Designing a helical minibinder for a Knr4/Smi1-like protein

The site on this Knr4/Smi1-like domain-containing protein from Roseibacillus persicicus posed a problem of mixed chemistry. Nonpolar side chains lay among many acidic ones, so a binder had to cover greasy surface without cutting carboxylates off from water or polar partners. All structures and binding effects described here were computed, and none was measured.

Target sequence: MPEVPEDMGIELAEFGTYPKEVLEKLNLPEQDLRILREVGFPTESAPFLSFSHNVGEALILFSELNPGAGDEFECYKYFGHNGTGDPICIDERDGSIVSLDHESGMTRRLYNSSLTQFAETLCLLAEAMHGGTNLDFMNELLKIDEPAAGETAIWATEHSQVI

Starting minibinder: SEEVEELFYNALVLMLLFIYIANKLEEAGEEELLERAERKFARKLIRVIERLIPIITDPEDREEAEEILEEAEEEPTPAVLFRAIRRVKRIAQ

The predicted pose of the binder on its target:
Amino acid sequence: MPEVPEDMGIELAEFGTYPKEVLEKLNLPEQDLRILREVGFPTESAPFLSFSHNVGEALILFSELNPGAGDEFECYKYFGHNGTGDPICIDERDGSIVSLDHESGMTRRLYNSSLTQFAETLCLLAEAMHGGTNLDFMNELLKIDEPAAGETAIWATEHSQVI
Amino acid sequence: SEEVEELFYNALVLMLLFIYIANKLEEAGEEELLERAERKFARKLIRVIERLIPIITDPEDREEAEEILEEAEEEPTPAVLFRAIRRVKRIAQ
């Protein structure tokens, strides 16, 4: 685990971790599980994203939280929601991070191909917001995660809300 | 290599922590503490690149990685250094 600057007055507990028994049920590559296990995930991040840490909700099957959902939703673990209120889920079929568009019948929309690439994209957005450079966000995202950089992808719209 | 992936994991964790800390310091109006955090995290990320470069065995690739670090050090912020780390990681793979 990398060193945390203790003189900043912030503890890792505020970062939001997940119960061990929940993480043990996830079907993800070790690289992705390690992030969730050792660091967790922030409770909020630009652009208006929220990540649940509520016991009995976070990383629980979407269909368990929404019993009326059909069998096609049994591959999704609930992760949080975006600024329009759509669930953000981990798709355990391929490890991708997706939204379920509640206004279109829970249509699947890709954020990123993996949790690690999703975290890299949040870091890229932070660079665009704080770095003061002429960053071409979508071009850099293409280098991180080609499927996430499509012109109809969620990031194509959402990055413009904060940059 | 496993060593490259471990170093990148460290950089990712540092950057996620920096994002969280920076957001809290900005909300609190703590500009001086934010600048100090920026410098501290940038130095930690530089050390990651410095450990990545020796892993690169091809001399031309290593020289390219060193040039990336030099460019990043002209304006060494955590975001700039993390981008440099991503570029060097691609060379090291």
């Amino acid at each position: 685990m990398p060193e945390v600057p203790e003189d900043m007055g912030i503890e890792l507990a505020e970062f939001g971790t997940y119960p061990k028994e929940v993480l043990e049920k996830l079907n993800l590559p070790e690289q992705d599980l390690r992030i969730l296990r050792e660091v967790g995930f922030p409770t909020e991040s630009a652009p208006f994203l929220s990540f649940s840490h509520n016991v009995g909700e976070a990383l629980i099957l979407f269909s368990e939280l929404n019993p009326g959902a059909g069998d096609e939703f049994e591959c999704y673990k609930y992760f949080g929601h975006n600024g329009t209120g759509d669930p953000i889920c981990i798709d355990e079929r391929d490890g991708s991070i997706v939204s379920l568009d509640h206004e279109s019948g829970m249509t699947r929309r890709l954020y990123n191909s993996s949790l690690t690439q999703f975290a890299e994209t949040l870091c890229l957005l932070a660079e665009a917001m704080h770095g003061g450079t002429n960053l071409d966000f979508m071009n850099e995202l293409l280098k991180i995660d080609e499927p996430a950089a499509g012109e109809t992808a969620i990031w194509a719209t959402e990055h413009s809300q904060v940059i | 290599s496993e060593e490259v992936e471990e170093l990148f994991y460290n950089a990712l964790v540092l950057m996620l922590l920096f994002i969280y800390i920076a957001n809290k310091l900005e909300e609190a109006g703590e500009e001086e503490l934010l600048e100090r955090a920026e410098r501290k995290f940038a130095r930690k990320l530089i050390r990651v690149i410095e450990r990545l470069i020796p892993i690169i065995t091809d001399p031309e690739d290593r020289e390219e990685a060193e040039e990336i670090l030099e460019e990043a050090e002209e304006e060494p912020t955590p975001a700039v250094l993390f981008r440099a780390i991503r570029r060097v990681k691609r060379i090291a793979q």

The starting design laid its first helix across target P2, I35, V39, A119 and C123, with its second and fourth helices on either side. Each design added binder mutations to the running best and was compared with it. Mutations were carried forward only where stated.

1. With V13Y, F41Q and A79R, computed binding went down. In the first helix, Y13 kept valine's contacts and added target F15, but Q41 lost the phenylalanine's packing against target P5. R79 lay against target E127, as alanine had. Binder Y9 and Y20 also lost hydrogen bonds, suggesting that the interface had shifted.

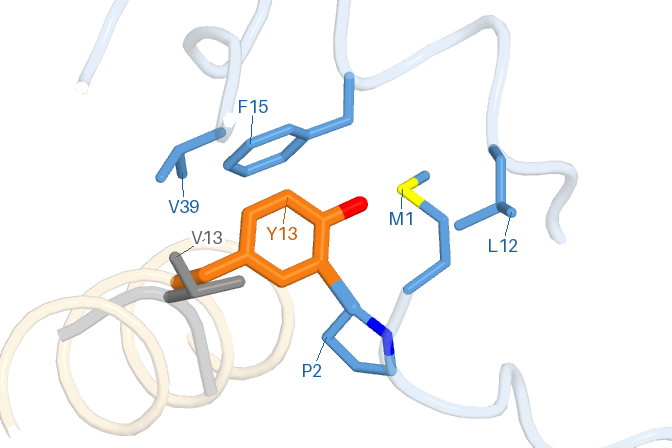
V13Y near target P2, F15 and V39, with the old side chain in gray, the new one in orange and target residues in blue. The close-ups each come from a single predicted structure, whose polar contacts are dashed; the text goes by what most predictions agree on, which may be fewer bonds.

2. L12E, L16W and F41R sent computed binding sharply down. No reliable pose emerged. Both leucines had rested against target A119, so a carboxylate and a bulky indole may have been poor fits for that small nonpolar patch.

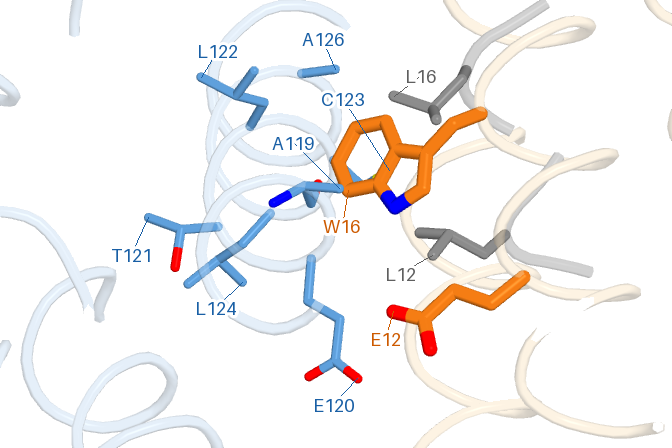
L16W and L12E laid onto the earlier design's pose, near target A119, E120 and C123.

3. Y9F and R83S raised computed binding greatly, and this design became the running best. F9 still packed against target R34 and I35, without tyrosine's hydrogen bonds. In the fourth helix, S83 hydrogen-bonded to target E127, which arginine had only grazed. A short donor may have suited that spot, though neither mutation was tested alone.

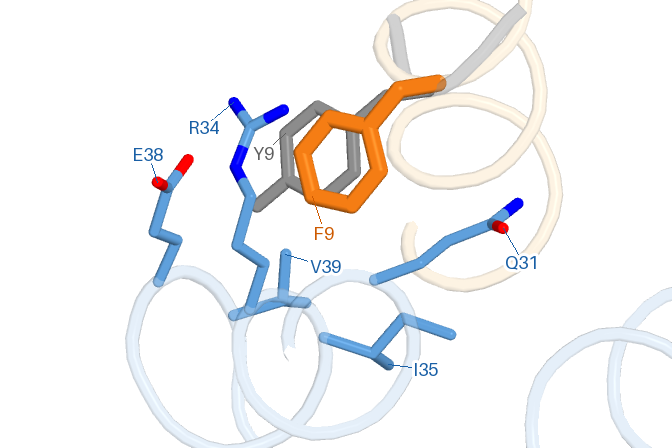
Y9F beside target R34, I35 and E38.

4. After R36V, K40R and R43H, computed binding fell. None of these second-helix positions had held a steady contact, and afterwards R40 merely brushed target E3. The cost may have arisen elsewhere, since binder S83 lost its hydrogen bond and binder K89 its salt bridge to target E120.

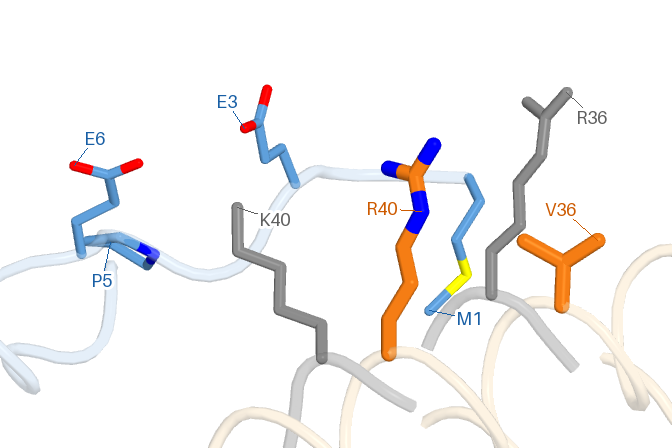
K40R and R36V near target E3, P5 and E6.

5. R36E, R62Y and S83R brought a large drop in computed binding. E36 gained packing on target M8, while position 62 stayed out of contact. R83 exchanged serine's hydrogen bond for a backbone-mediated one to target E127 and another to target T133. The result fitted a preference for serine, although E36 also added negative charge near an acidic target.

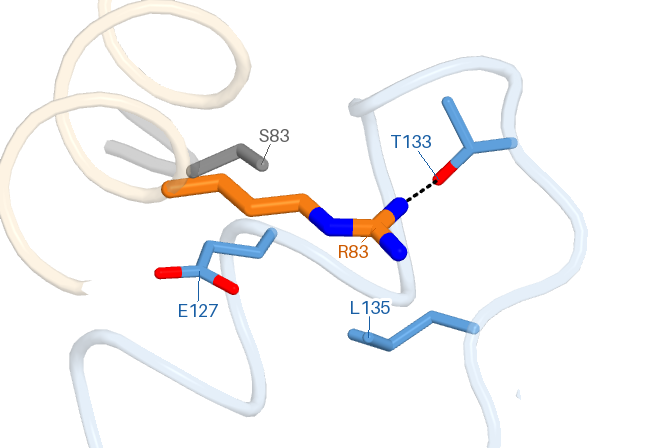
S83R with target E127, T133 and L135.

6. Computed binding with F9Y, A79R and K89M went far down. The complex could not be placed with confidence, and M89 could not have kept lysine's salt bridge to target E120. The starting design had docked with Y9, so that hydroxyl alone seemed an unlikely explanation.

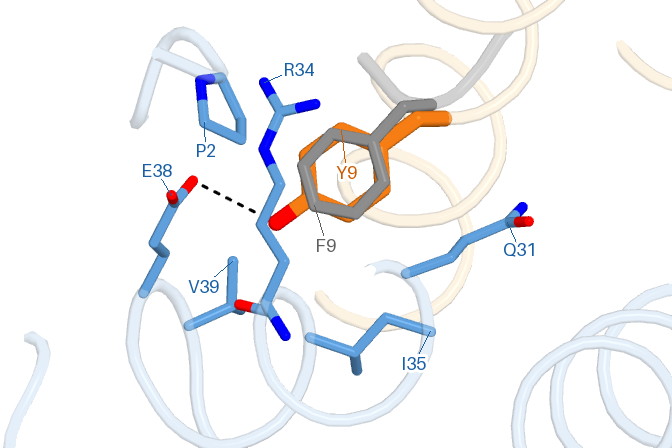
F9Y near target R34, I35 and E38.

7. L12I and Y20G left computed binding about level. I12 kept contact with target E120 but left A119. Glycine gave up tyrosine's hydrogen bond to the target E14 backbone and most of its packing around target F15 and P42. Those contacts were apparently dispensable, or offset by new packing from binder F9, L16 and K40.

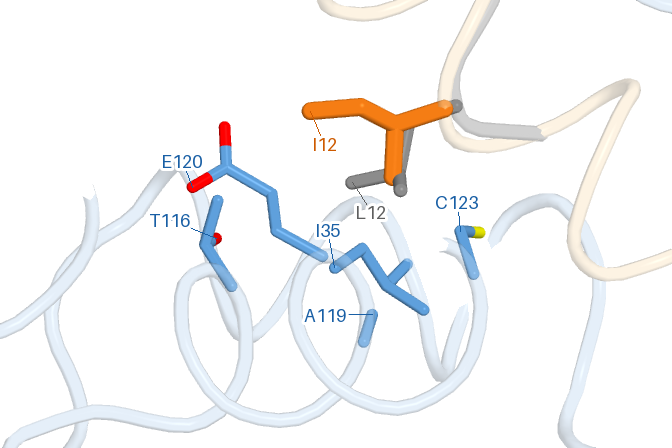
L12I beside target A119 and E120.

8. F9W, I19M and L33W lowered computed binding steeply. W9 traded target I35 for E38 and V39, M19 added target L122 to C123 and A126, and second-helix W33 settled against target D7 and M8. Broader contact did not help, perhaps because the new shapes fitted less well.

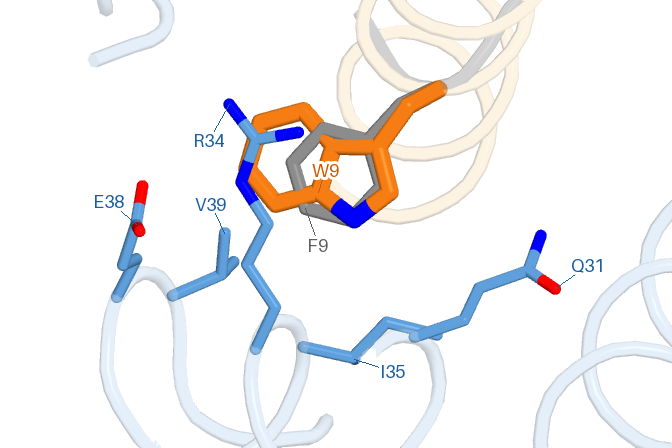
F9W among target R34, I35, E38 and V39.

9. For E6V, L25R and R90E, computed binding was much lower. V6 lost the salt bridge to target R34, and position 25 remained out of contact. Reversing the charge at position 90 created a salt bridge to target K143 but turned attraction to target E140 into likely repulsion.

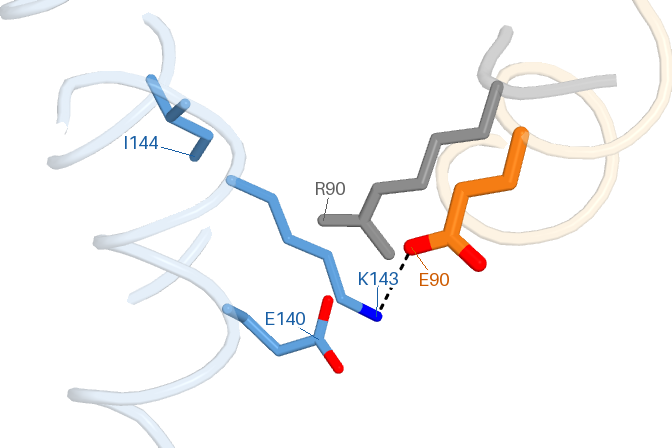
R90E near target E140 and K143.

10. L12I, Y20G and K40F moved computed binding up, giving a new running best. I12 packed on target A119 and E120, and G20 again made little contact. Lysine 40 had lacked a steady partner, whereas F40 covered target V4, P5 and M8. Only K40F separated this design from design 7, so it earned the credit, probably by burying that nonpolar patch.

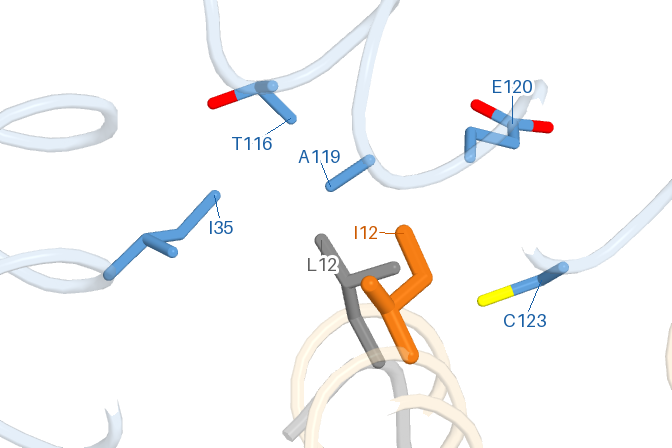
L12I with target I35, A119 and E120.

11. G20H, F40I and A79W made little difference to computed binding. H20 refilled the space by target F15 and P42 and hydrogen-bonded to the target T43 backbone. W79 extended alanine's contact with target H130 to A126 and E127, and hydrogen-bonded to H130. Of phenylalanine's partners, I40 retained only target P5, so gains and losses may have cancelled.

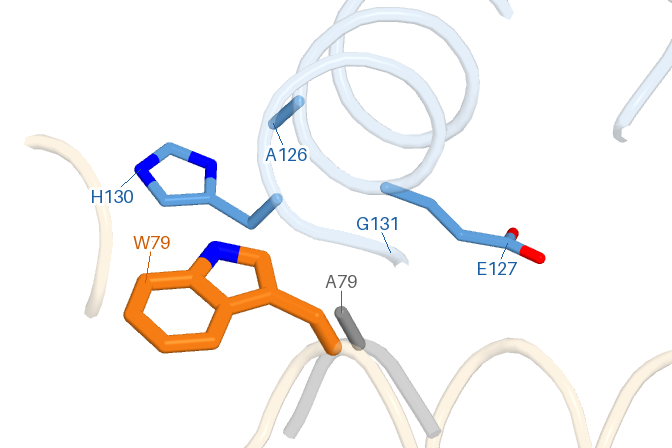
A79W beside target A126, E127 and H130.

12. With N23R, F82Y and R90W, computed binding rose, and all three were carried into the running best. R23 replaced a hydrogen bond to the backbone of target E44 with a salt bridge to its side chain. Y82 kept target C123 and added E127. W90 made no steady contact but removed a positive charge near target K143. Any of these could have helped.

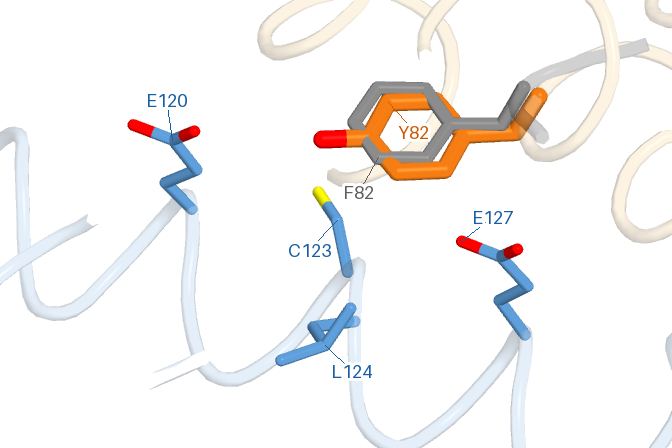
F82Y beside target C123 and E127.

13. F41L, S83P and R86H drove computed binding far down. No dependable pose was found. Binder S83 had hydrogen-bonded to target E127, and binder R86 had formed salt bridges with target E127 and E140. Proline lacks a donor and strains helices, while histidine is shorter than arginine and mostly neutral, so this polar cluster plausibly came apart.

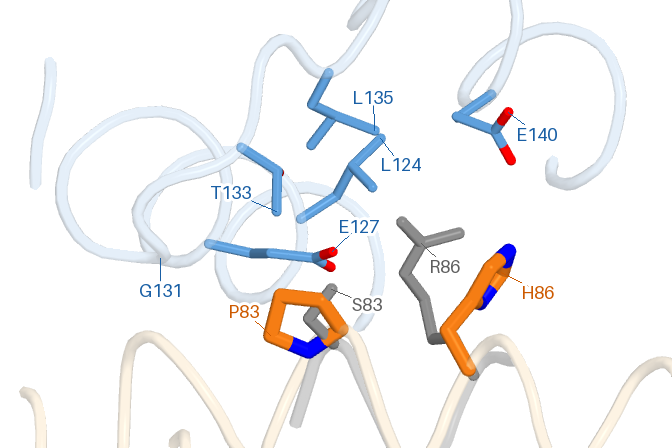
R86H and S83P laid onto the earlier design's pose, near target L124, E127 and E140.

14. L17A, E27M and R86P also cut computed binding heavily. A17 kept target P2 but no longer reached V39. P86 lost arginine's salt bridges and its packing on target L124, and may have distorted the fourth helix. Any relief from removing the negative charge of E27 near target E44 was evidently insufficient.

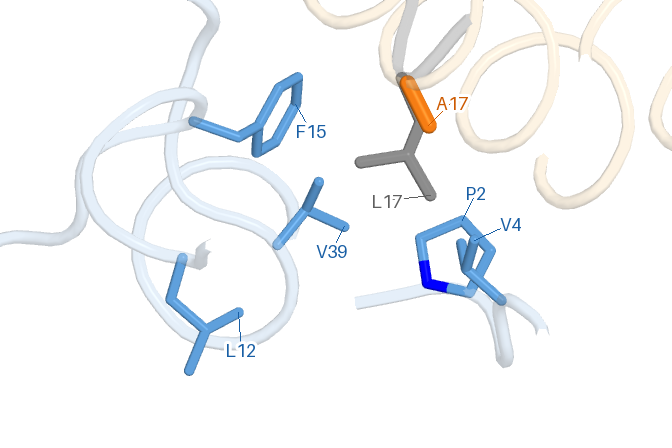
L17A near target P2, V4 and V39.

15. Under I12V, F41W and R86V, computed binding declined. V12 preserved isoleucine's contacts, and W41 packed on target V4 and P5, where phenylalanine had only brushed V4. V86 hardly reached target E127, making the lost salt bridges the likeliest cause.

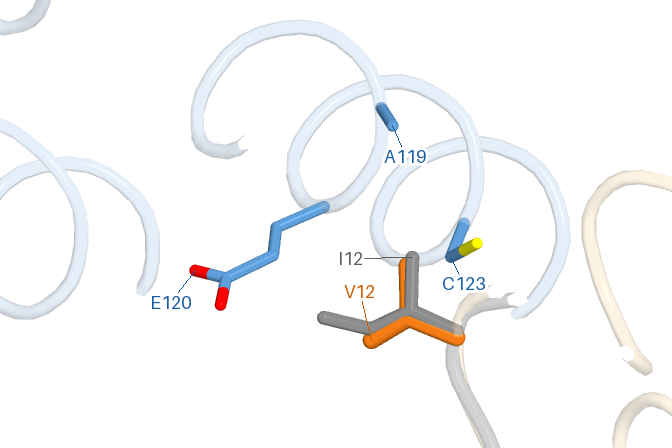
I12V with target A119, E120 and C123.

16. L25F, R36T and F41W kept computed binding roughly unchanged. F25 gained packing on target I10, T36 swapped a salt bridge with target D7 for contact with M8, and W41 skimmed target E3, V4 and P5. Its tolerance here suggested that W41 had not driven the decline in design 15.

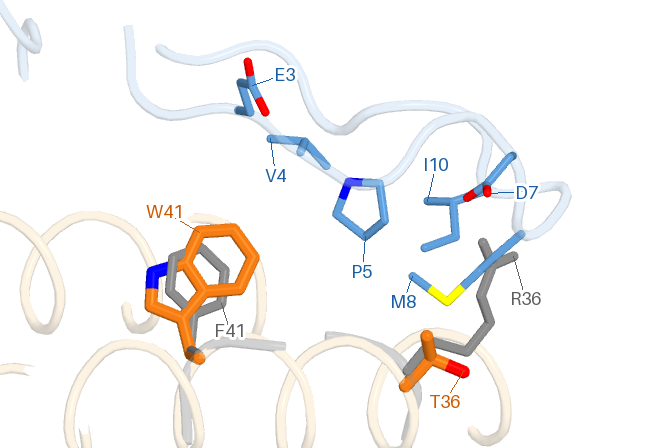
R36T and F41W near target V4, P5, D7 and M8.

17. I19A, L33I and A37S took computed binding down by a wide margin. A19 lost target C123 and scarcely met A126. Polar S37 loosened alanine's packing on target M8, while position 33 remained marginal. Thinner nonpolar packing in both places was a plausible cause.

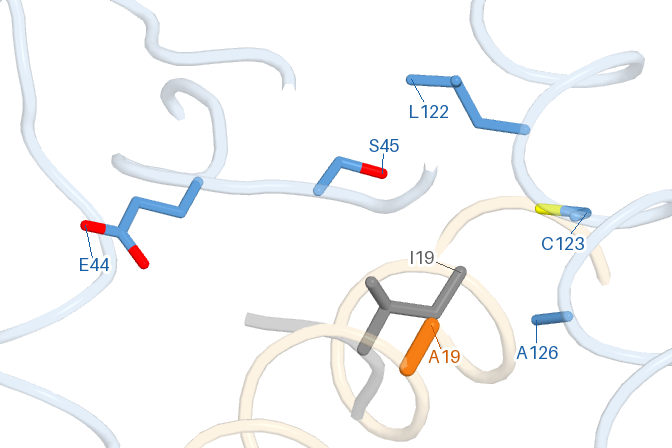
I19A near target L122, C123 and A126.

Design 12 was the best overall, with computed binding far above the start and a confidently predicted interface. It carried Y9F, L12I, Y20G, N23R, K40F, F82Y, R83S and R90W.

Final minibinder: SEEVEELFFNAIVLMLLFIGIARKLEEAGEEELLERAERFFARKLIRVIERLIPIITDPEDREEAEEILEEAEEEPTPAVLYSAIRRVKWIAQ

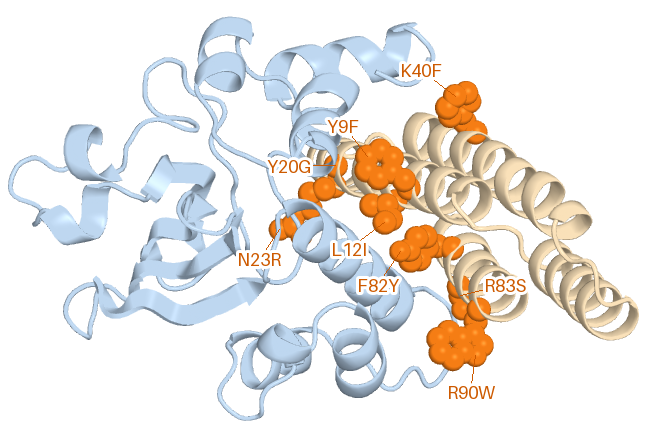
The whole final complex, with the target in pale blue, the binder in pale orange and side chains that differ from the start as orange spheres.

The predictions favored a nonpolar face on the binder's first helix: F9 against target R34 and I35, leucine or isoleucine at 12 and L16 against target A119, V13 and L17 against target P2 and V39, and I19 against target C123 and A126. Position 20 could do without a side chain. On the second helix, phenylalanine at 40, over target V4 and P5, gave the only improvement traceable to one mutation.

Around this core, the predictions favored matched polar partners: binder E6 for target R34, R23 for target E44, S83 for target E127, and R86 for target E127 and E140, with binder Y82 packed against target C123 and E127. Every design that replaced R86 lost computed binding. Although mutations tested in groups could not be blamed singly, the results argued against charge in the nonpolar core, proline in the fourth helix, arginine at 79 or 83, shrinking L17 or I19, and adding bulk merely to touch more of the target.